Designing a minibinder against a HEPN domain-containing protein

How can a small protein grip a surface where greasy side chains lie among charged ones? Covering nonpolar groups pays, but burying a charge without a partner is costly. A 92-residue minibinder faces this problem on a HEPN domain-containing protein from Methanosarcinales. All structures and outcomes here come from calculation, not experiment.

Target sequence: MRDKKLEWIRKWFIKAEKDIRVAERFLNDVEMADIVCFHAQQAAEKCLKAYLNWLEIEYPKTHLLEQLIELASLKDRDILKLKGDSAKLSPFAVGARYPEFEVPSREDASEIVEISQEIKRYILSKLPPVYEK

Starting binder: NEKNEKYLEEMEKIAEEMVKDGDLEDDEDDDIIVTEEEVKKLIKLAKNYYEKGSEEDAKKFEELVDKLPDRYKRPLFMFYRAVLILKKLENQ

Modelled complex:
Amino acid sequence: MRDKKLEWIRKWFIKAEKDIRVAERFLNDVEMADIVCFHAQQAAEKCLKAYLNWLEIEYPKTHLLEQLIELASLKDRDILKLKGDSAKLSPFAVGARYPEFEVPSREDASEIVEISQEIKRYILSKLPPVYEK
Amino acid sequence: NEKNEKYLEEMEKIAEEMVKDGDLEDDEDDDIIVTEEEVKKLIKLAKNYYEKGSEEDAKKFEELVDKLPDRYKRPLFMFYRAVLILKKLENQ
């Protein structure tokens, strides 16, 4: 049972890594800074949902990282330290597709990617080893 | 411009690969199955907005894709977001 659950969790992280790879591919292309941030938000969302599955906490269909963090805090209060930074990714969720949206700078996109990676690293630190040796 | 078209070609390939990969949240027995050919038709609607300014095709894309399971919705909206951003930048 635990091995099957961890195998399922691993699939989430594999997909999150694909999002991070796309973000990194375009990180230096200023025209694509919004897409970089979109994929960074997707990666963080997948990591948080994988963690909620590990914690056996049900969650609604949502793209709000703050809400997912609040839910995880029911069993891991330390994760609340990430809540403020996670809110910076919310404008880039799949439902935010306004043409009037200001395109982020490359520096903003780099910060957003780093926050996403920090969320991923935090969650991996709370799980048994997810990746093969 | 040619640079933007290259970006969209890359994003189209990425979106198609993500559709094939699937989404773990939508691993339910859903009646909605979108073939590779149908994915390409939906991508064409978004491309028509980029290439021709077709507001009608953009609206049709949004209406059709918004009802799909996340397996299709997320990669297709990711592609559409690229269309919107690059179109906006081209007009500046």
């Amino acid at each position: 049972m635990r091995d099957k659950k961890l195998e399922w969790i691993r699939k989430w992280f594999i997909k999150a890594e694909k999002d991070i790879r796309v973000a990194e591919r375009f990180l230096n292309d200023v025209e694509m800074a919004d897409i970089v941030c979109f994929h960074a938000q997707q990666a963080a969302e997948k990591c948080l949902k994988a963690y909620l599955n590990w914690l056996e906490i049900e969650y609604p269909k949502t793209h709000l990282l703050e809400q997912l963090i609040e839910l995880a805090s029911l069993k891991d209060r330390d994760i609340l330290k990430l809540k403020g930074d996670s809110a910076k990714l919310s404008p880039f969720a799949v439902g935010a597709r306004y043409p009037e949206f200001e395109v982020p700078s490359r520096e903003d996109a780099s910060e957003i990617v780093e926050i996403s990676q920090e969320i991923k690293r935090y969650i991996l630190s709370k799980l048994p080893p997810v990746y093969e040796k | 411009n040619e640079k933007n078209e290259k970006y969209l070609e890359e994003m189209e390939k990425i979106a198609e690969e993500m559709v094939k990969d699937g989404d773990l949240e939508d691993d339910e027995d859903d009646d909605i199955i979108v073939t590779e050919e149908e994915v390409k038709k939906l991508i064409k609607l978004a491309k028509n907005y980029y290439e021709k300014g077709s507001e009608e095709d953009a609206k049709k894309f949004e209406e059709l894709v918004d009802k799909l399971p996340d397996r299709y919705k997320r990669p297709l909206f990711m592609f559409y977001r690229a269309v919107l951003i690059l179109k906006k930048l081209e007009n500046q």

Each variant is made from, and compared with, the best design so far, initially the starting binder. Residues are the binder's unless marked as the target's.

1. Problem: What does K3I/L89H do? Solution: It brings a large predicted loss. Ile3 cannot keep lysine's salt bridge to target Glu31, and His89 gives up leucine's contact with target Val103. The binder shifts, and Tyr7 also loses target Glu31.

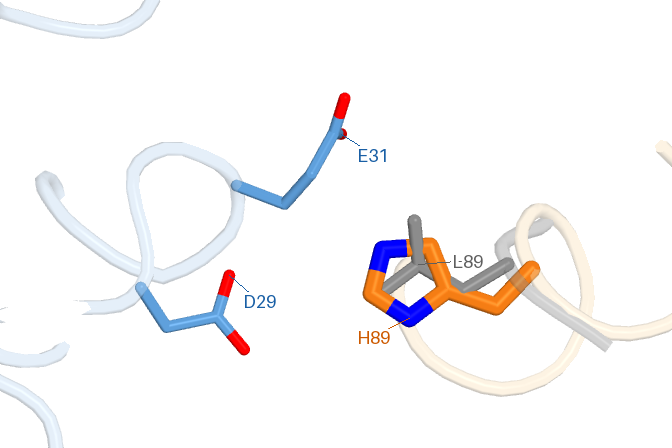
L89H near target Asp29 and Glu31, with the old binder overlaid on the new pose (old side chain gray, new orange, target residues blue). These views use one predicted model apiece and draw its polar contacts as dashes; the text follows the consensus of the predictions, so the two can differ.

2. Problem: How does E28D/R81K/I85N fare? Solution: The calculation disfavors it. Lys81 keeps the salt bridge to target Asp34 but loses arginine's contacts with target Ile35, Phe38 and Phe92. Asn85 adds hydrogen bonds, perhaps too little compensation for lost nonpolar surface. Position 28 makes no lasting contact either way.

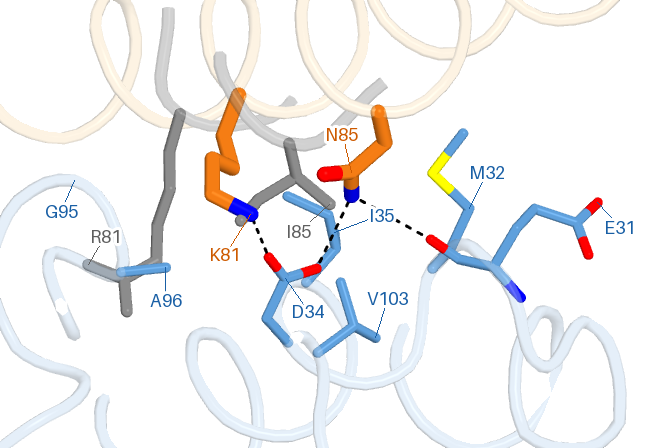
R81K and I85N with target Glu31, Met32, Asp34 and Ile35.

3. Problem: What follows from K3E/R74K/M78K? Solution: The predicted loss is large, and the binder cannot be placed reliably. Lys3 paired with target Glu31, Arg74 with target Glu45, and Met78 lay against target Phe38. Reversing one charge and adding another beside an aromatic ring may both hurt.

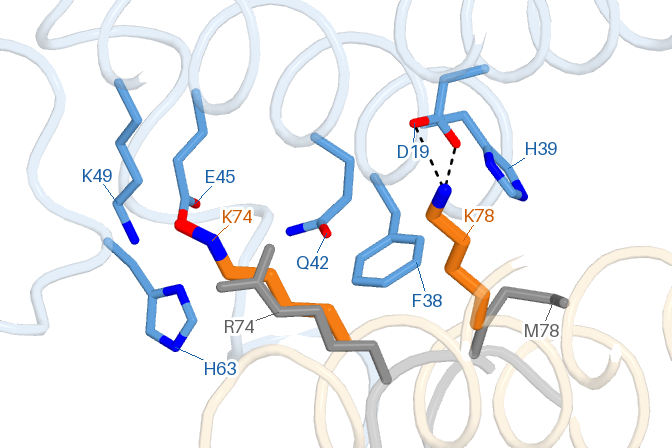
M78K and R74K with target Phe38, His39 and Glu45.

4. Problem: What about D23E/L84M? Solution: This is a predicted gain, and both edits are carried forward. Met84 touches target Arg97 as leucine did, while loop residue Glu23 approaches the like-charged target Glu45, so neither contact explains it. The cause may be a shift in pose, which brings Met18 onto target Phe38 and Leu24 onto target Lys46.

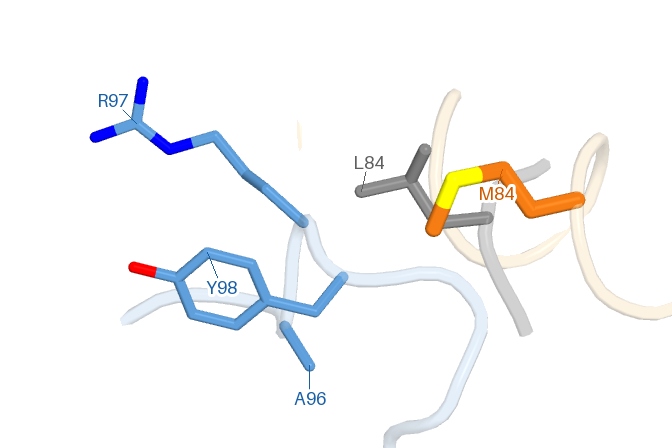
L84M beside target Ala96, Arg97 and Tyr98.

5. Problem: Where does M11F/M18R/M84L lead? Solution: The prediction is essentially unchanged, and nothing is kept. Phe11 covers target Phe26, Met32 and Ile35, as methionine did. Arg18 trades contact with target Phe38 for a salt bridge to target Asp19, and Leu84 only grazes target Arg97. Opposing effects may cancel.

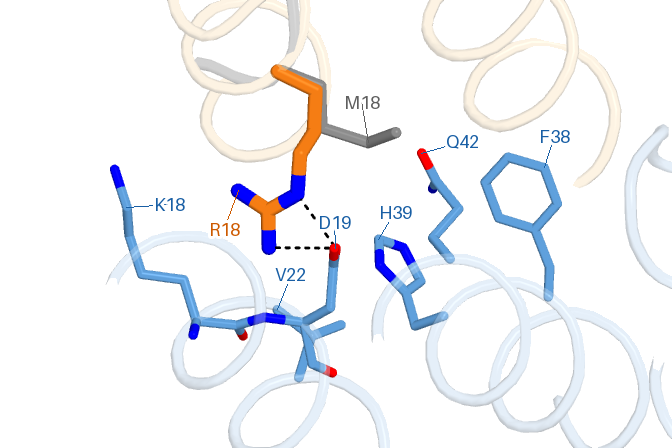
M18R among target Lys18, Asp19 and Phe38.

6. Problem: How is Y7L/E17Y/L24F judged? Solution: It is strongly disfavored. Leu7 lacks the hydroxyl that bonded to target Asp29, and Tyr17 reduces a salt bridge with target Lys18 to a hydrogen bond. In the loop, Phe24 still meets target Trp8 and Trp12 but leaves target Lys46, Lys49 and Ala50, suggesting a poorer fit.

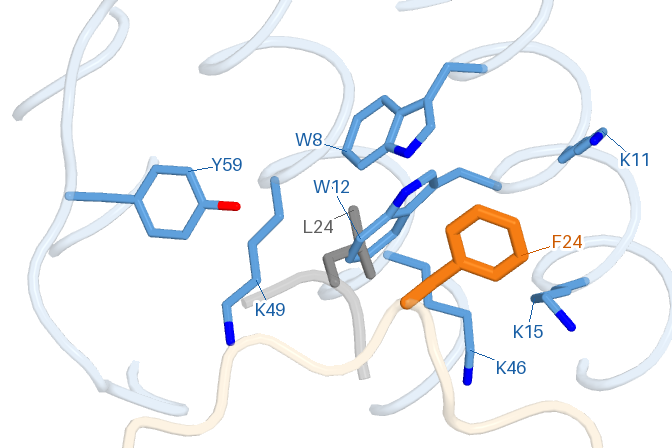
L24F with target Trp8, Trp12, Lys15 and Lys46.

7. Problem: What comes of L24Q/D66L/M84F? Solution: A large predicted loss results, with no trustworthy binding arrangement. Gln24 puts a polar amide where leucine met the target's tryptophans, Leu66 removes a charge paired with target Arg97, and Phe84 adds bulk beside that arginine. Any could be responsible.

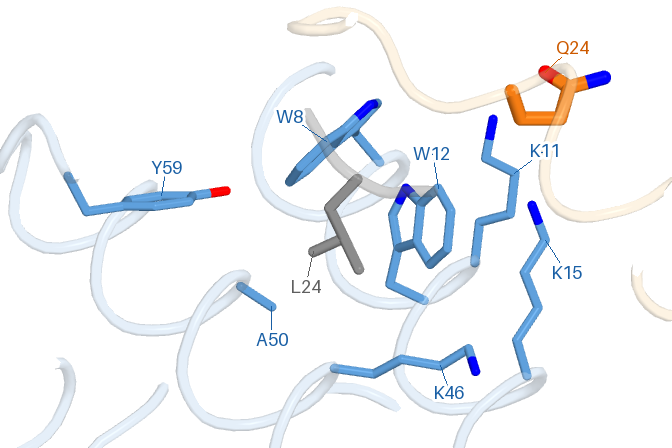
L24Q, overlaid on the earlier pose, near target Trp8, Trp12 and Lys46.

8. Problem: What is the effect of E10R/I85V? Solution: The calculation strongly disfavors it and leaves the pose uncertain. Glu10 paired with target Arg25, which an arginine would probably repel. Valine also shortens the side chain that reached target Glu31 and Met32.

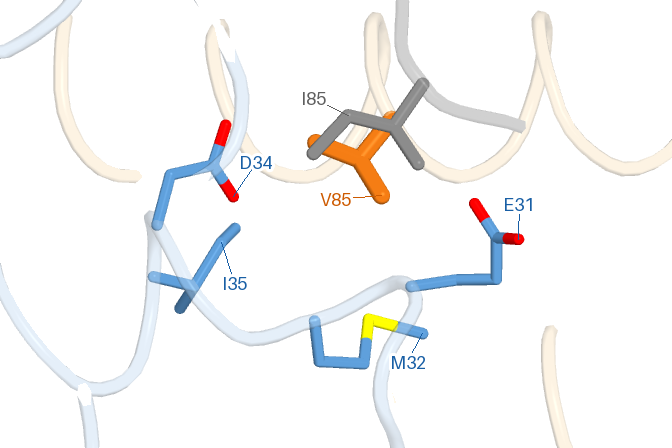
I85V near target Glu31, Met32 and Ile35.

9. Problem: How does Y7L/D21N/F77Y compare? Solution: It gives a predicted loss. Leu7 keeps target Phe26 but drops the hydrogen bond to target Asp29, and neutral Asn21 forfeits the salt bridge to target Lys18. Tyr77 preserves contact with target Arg97, so the missing polar links are the likelier cause.

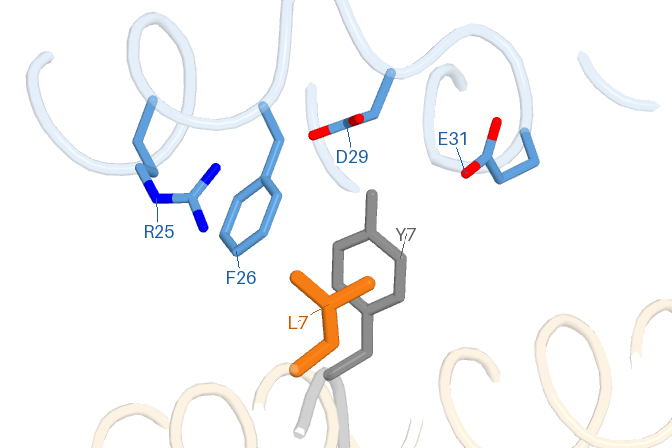
Y7L with target Phe26 and Asp29.

10. Problem: What happens with L24Y/M84E? Solution: The predicted loss is large. Of leucine's partners, the bulkier Tyr24 retains only target Trp12. Glu84 could in principle pair with target Arg97, yet it loses methionine's contact and forms no replacement.

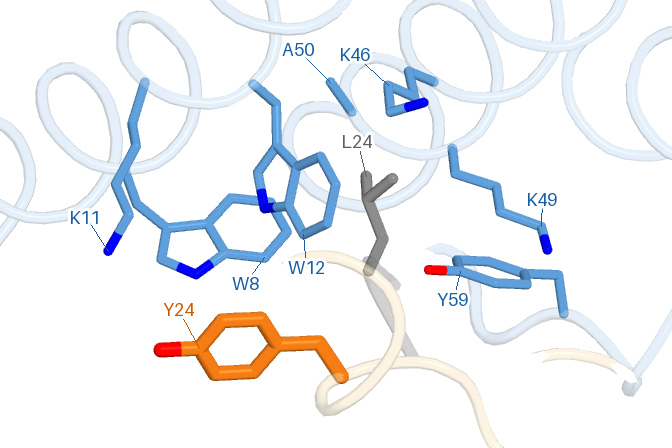
L24Y with target Trp8, Trp12 and Lys46.

11. Problem: And L24I/M78Y? Solution: This variant is strongly disfavored, and its pose moves. Ile24 touches only target Trp12 and Lys15, perhaps because it branches closer to the backbone than leucine. Tyr78, in helix 4, gains hydrogen bonds to the target backbone but leaves target Ile35.

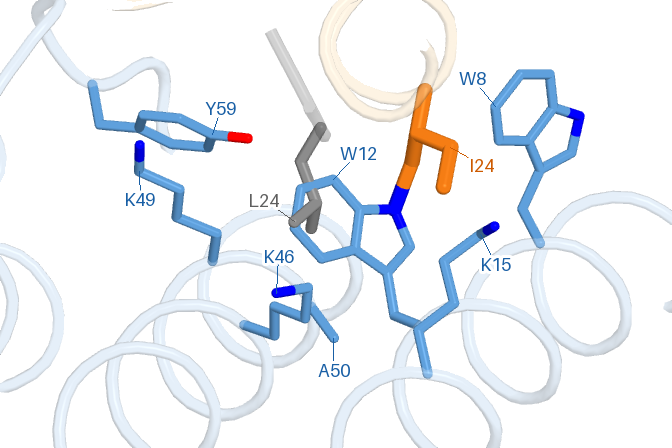
L24I with target Trp8, Trp12 and Lys15.

12. Problem: What does M11F/D21E/A82V bring? Solution: The calculation favors it, and it becomes the best design so far. Phe11 adds target Val22 to methionine's partners, and Val82 settles against target Met32 and Ile35, which alanine hardly reached. The longer Glu21 pairs with both target Lys18 and Lys46. Better filling and charge pairing plausibly contribute, but no edit is isolated.

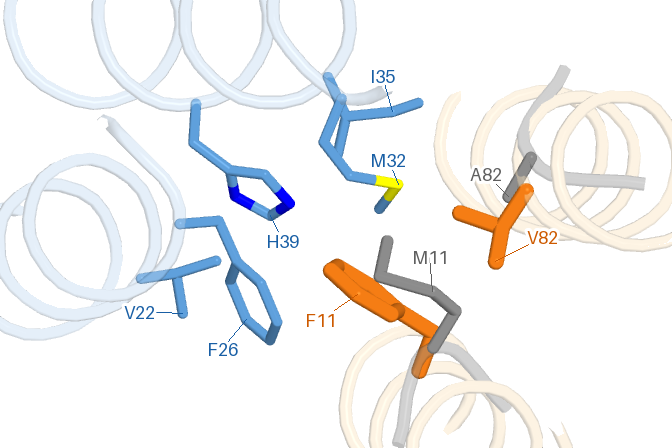
M11F and A82V with target Val22, Phe26, Met32 and Ile35.

13. Problem: How does I14A/M18Y turn out? Solution: There is a large predicted loss. Ala14 loses isoleucine's contact with target Val22. Tyr18 keeps target Phe38 and adds hydrogen bonds to target Asp19 and His39, but these may not repay the gap in helix 1.

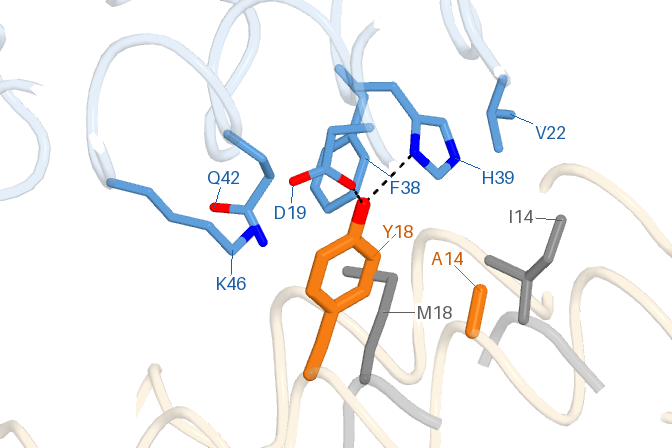
M18Y and I14A with target Asp19, Val22, Phe38 and His39.

14. Problem: What should we expect of E10L/E25K? Solution: The calculation sees no real change, and the edits are dropped. Salt bridges to target Arg25 and Lys49 vanish, while Leu10 meets target Phe26 and Lys25 stays against target Tyr59. These bridges may be worth little, or the new contact may compensate.

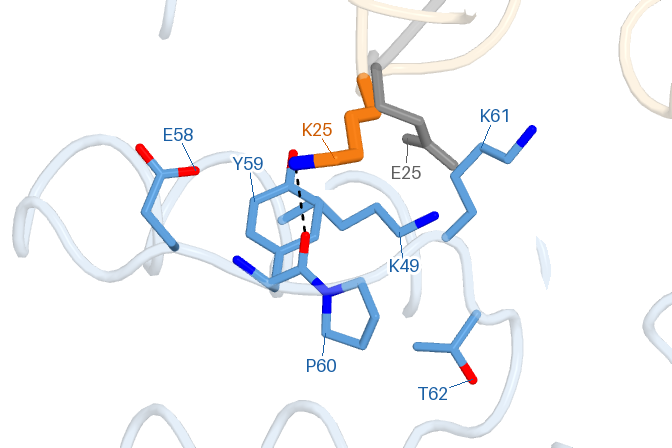
E25K near target Lys49, Tyr59 and Lys61.

15. Problem: What does L24M/R74E/R81Y yield? Solution: It is strongly disfavored, with no dependable model of the complex. Arg74 and Arg81 paired with target Glu45 and Asp34; glutamate reverses one charge and tyrosine removes the other. Met24 also alters the contact with the target's tryptophans, so the blame cannot be divided.

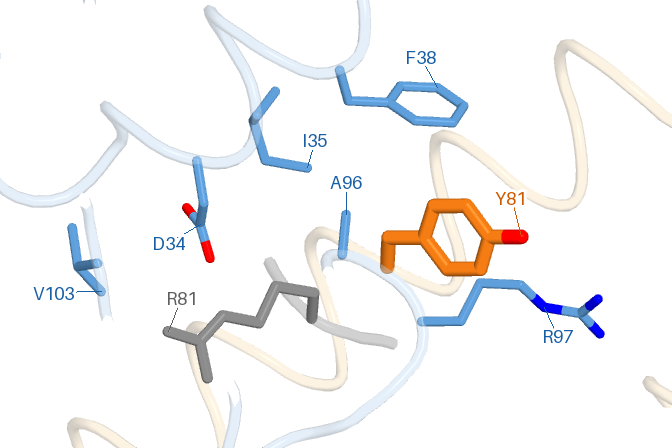
R81Y near target Asp34, Ile35 and Ala96.

16. Problem: How does E25F/R74Y perform? Solution: The calculation returns a large loss. Arg74 bonded to target Gln41, Gln42, Glu45, His63 and the Ala93 backbone, whereas tyrosine keeps only target His63. Phe25 abandons target Lys49 for target Trp8 and Trp12, apparently displacing Leu24.

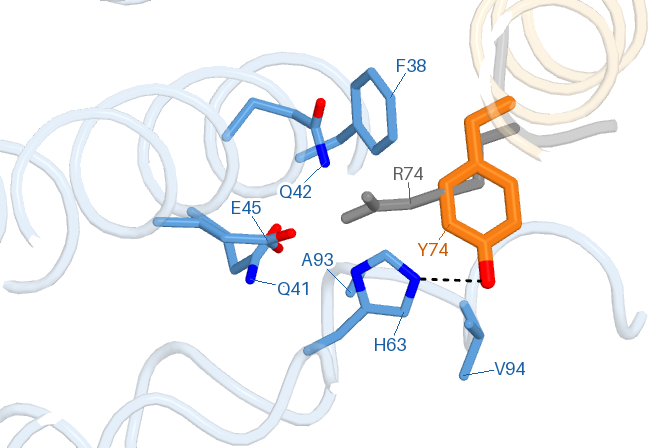
R74Y with target Gln41, Gln42, Glu45 and His63.

17. Problem: What results from F11Y/I14L? Solution: A loss is predicted. Tyr11 gains a hydrogen bond to target His39 but leaves target Val22, which Leu14 only brushes. Val82 also loses target Met32, so the nonpolar fit seems to loosen.

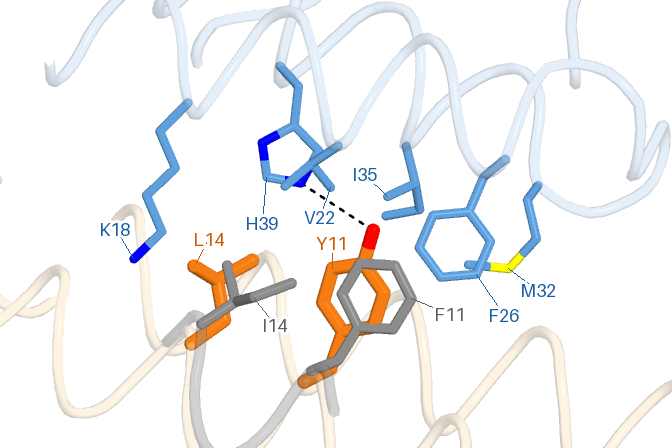
F11Y and I14L with target Val22, Phe26 and His39.

18. Problem: What is the verdict on L24I/K73Q/M78L? Solution: The calculation disfavors it. Gln73 removes a positive charge near target Arg97, and Leu78 keeps target Ile35 and Phe38. Ile24, however, makes no lasting target contact, making it the likeliest cause.

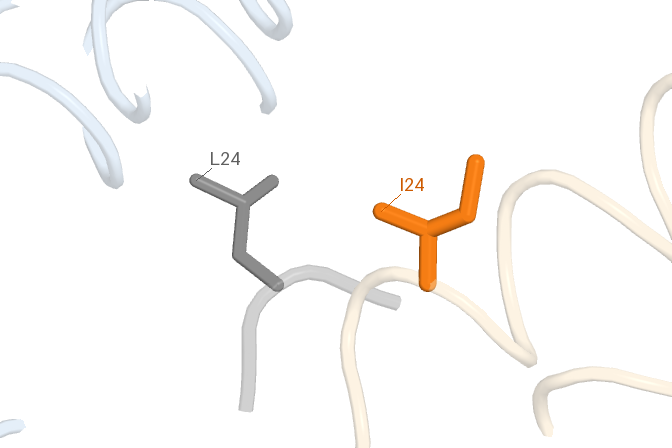
L24I, with the old binder overlaid on the new pose and no target residue near enough to draw.

The best design overall is variant 12, carrying M11F/D21E/D23E/A82V/L84M. It shows a large predicted gain over the start, and its interface is modelled with confidence.

Final sequence: NEKNEKYLEEFEKIAEEMVKEGELEDDEDDDIIVTEEEVKKLIKLAKNYYEKGSEEDAKKFEELVDKLPDRYKRPLFMFYRVVMILKKLENQ

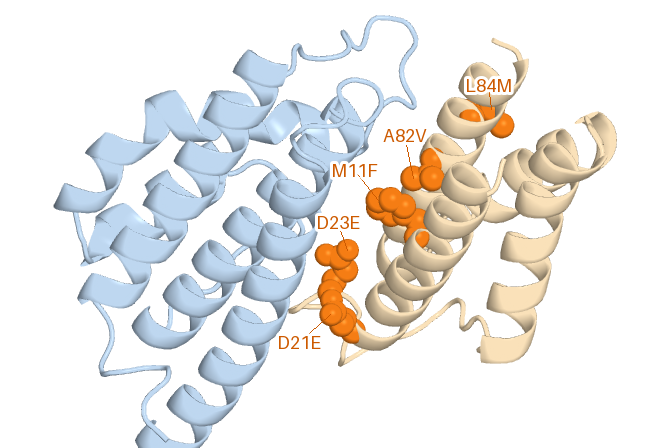
The final complex, with the target pale blue, the binder pale orange and side chains changed from the start as orange spheres.

What does this target want? The predictions favor close-fitting nonpolar side chains from helices 1 and 4: Phe11, Ile14, Met78, Val82 and Ile85, covering target Val22, Phe26, Met32, Ile35 and Phe38. In the loop they favor Leu24 against target Trp8 and Trp12. Every variant replacing it is disfavored, though each also carries other edits.

Among polar groups, the predictions favor Arg74 and Arg81 facing target Glu45 and Asp34, an acid at position 21 reaching target Lys18 and Lys46, and Tyr7 bonding to target Asp29. The salt bridges of Glu10 and Glu25 appear more negotiable. The calculations argue against replacing either arginine, reshaping Leu24, shrinking Ile14, or trading nonpolar fit for extra hydrogen bonds.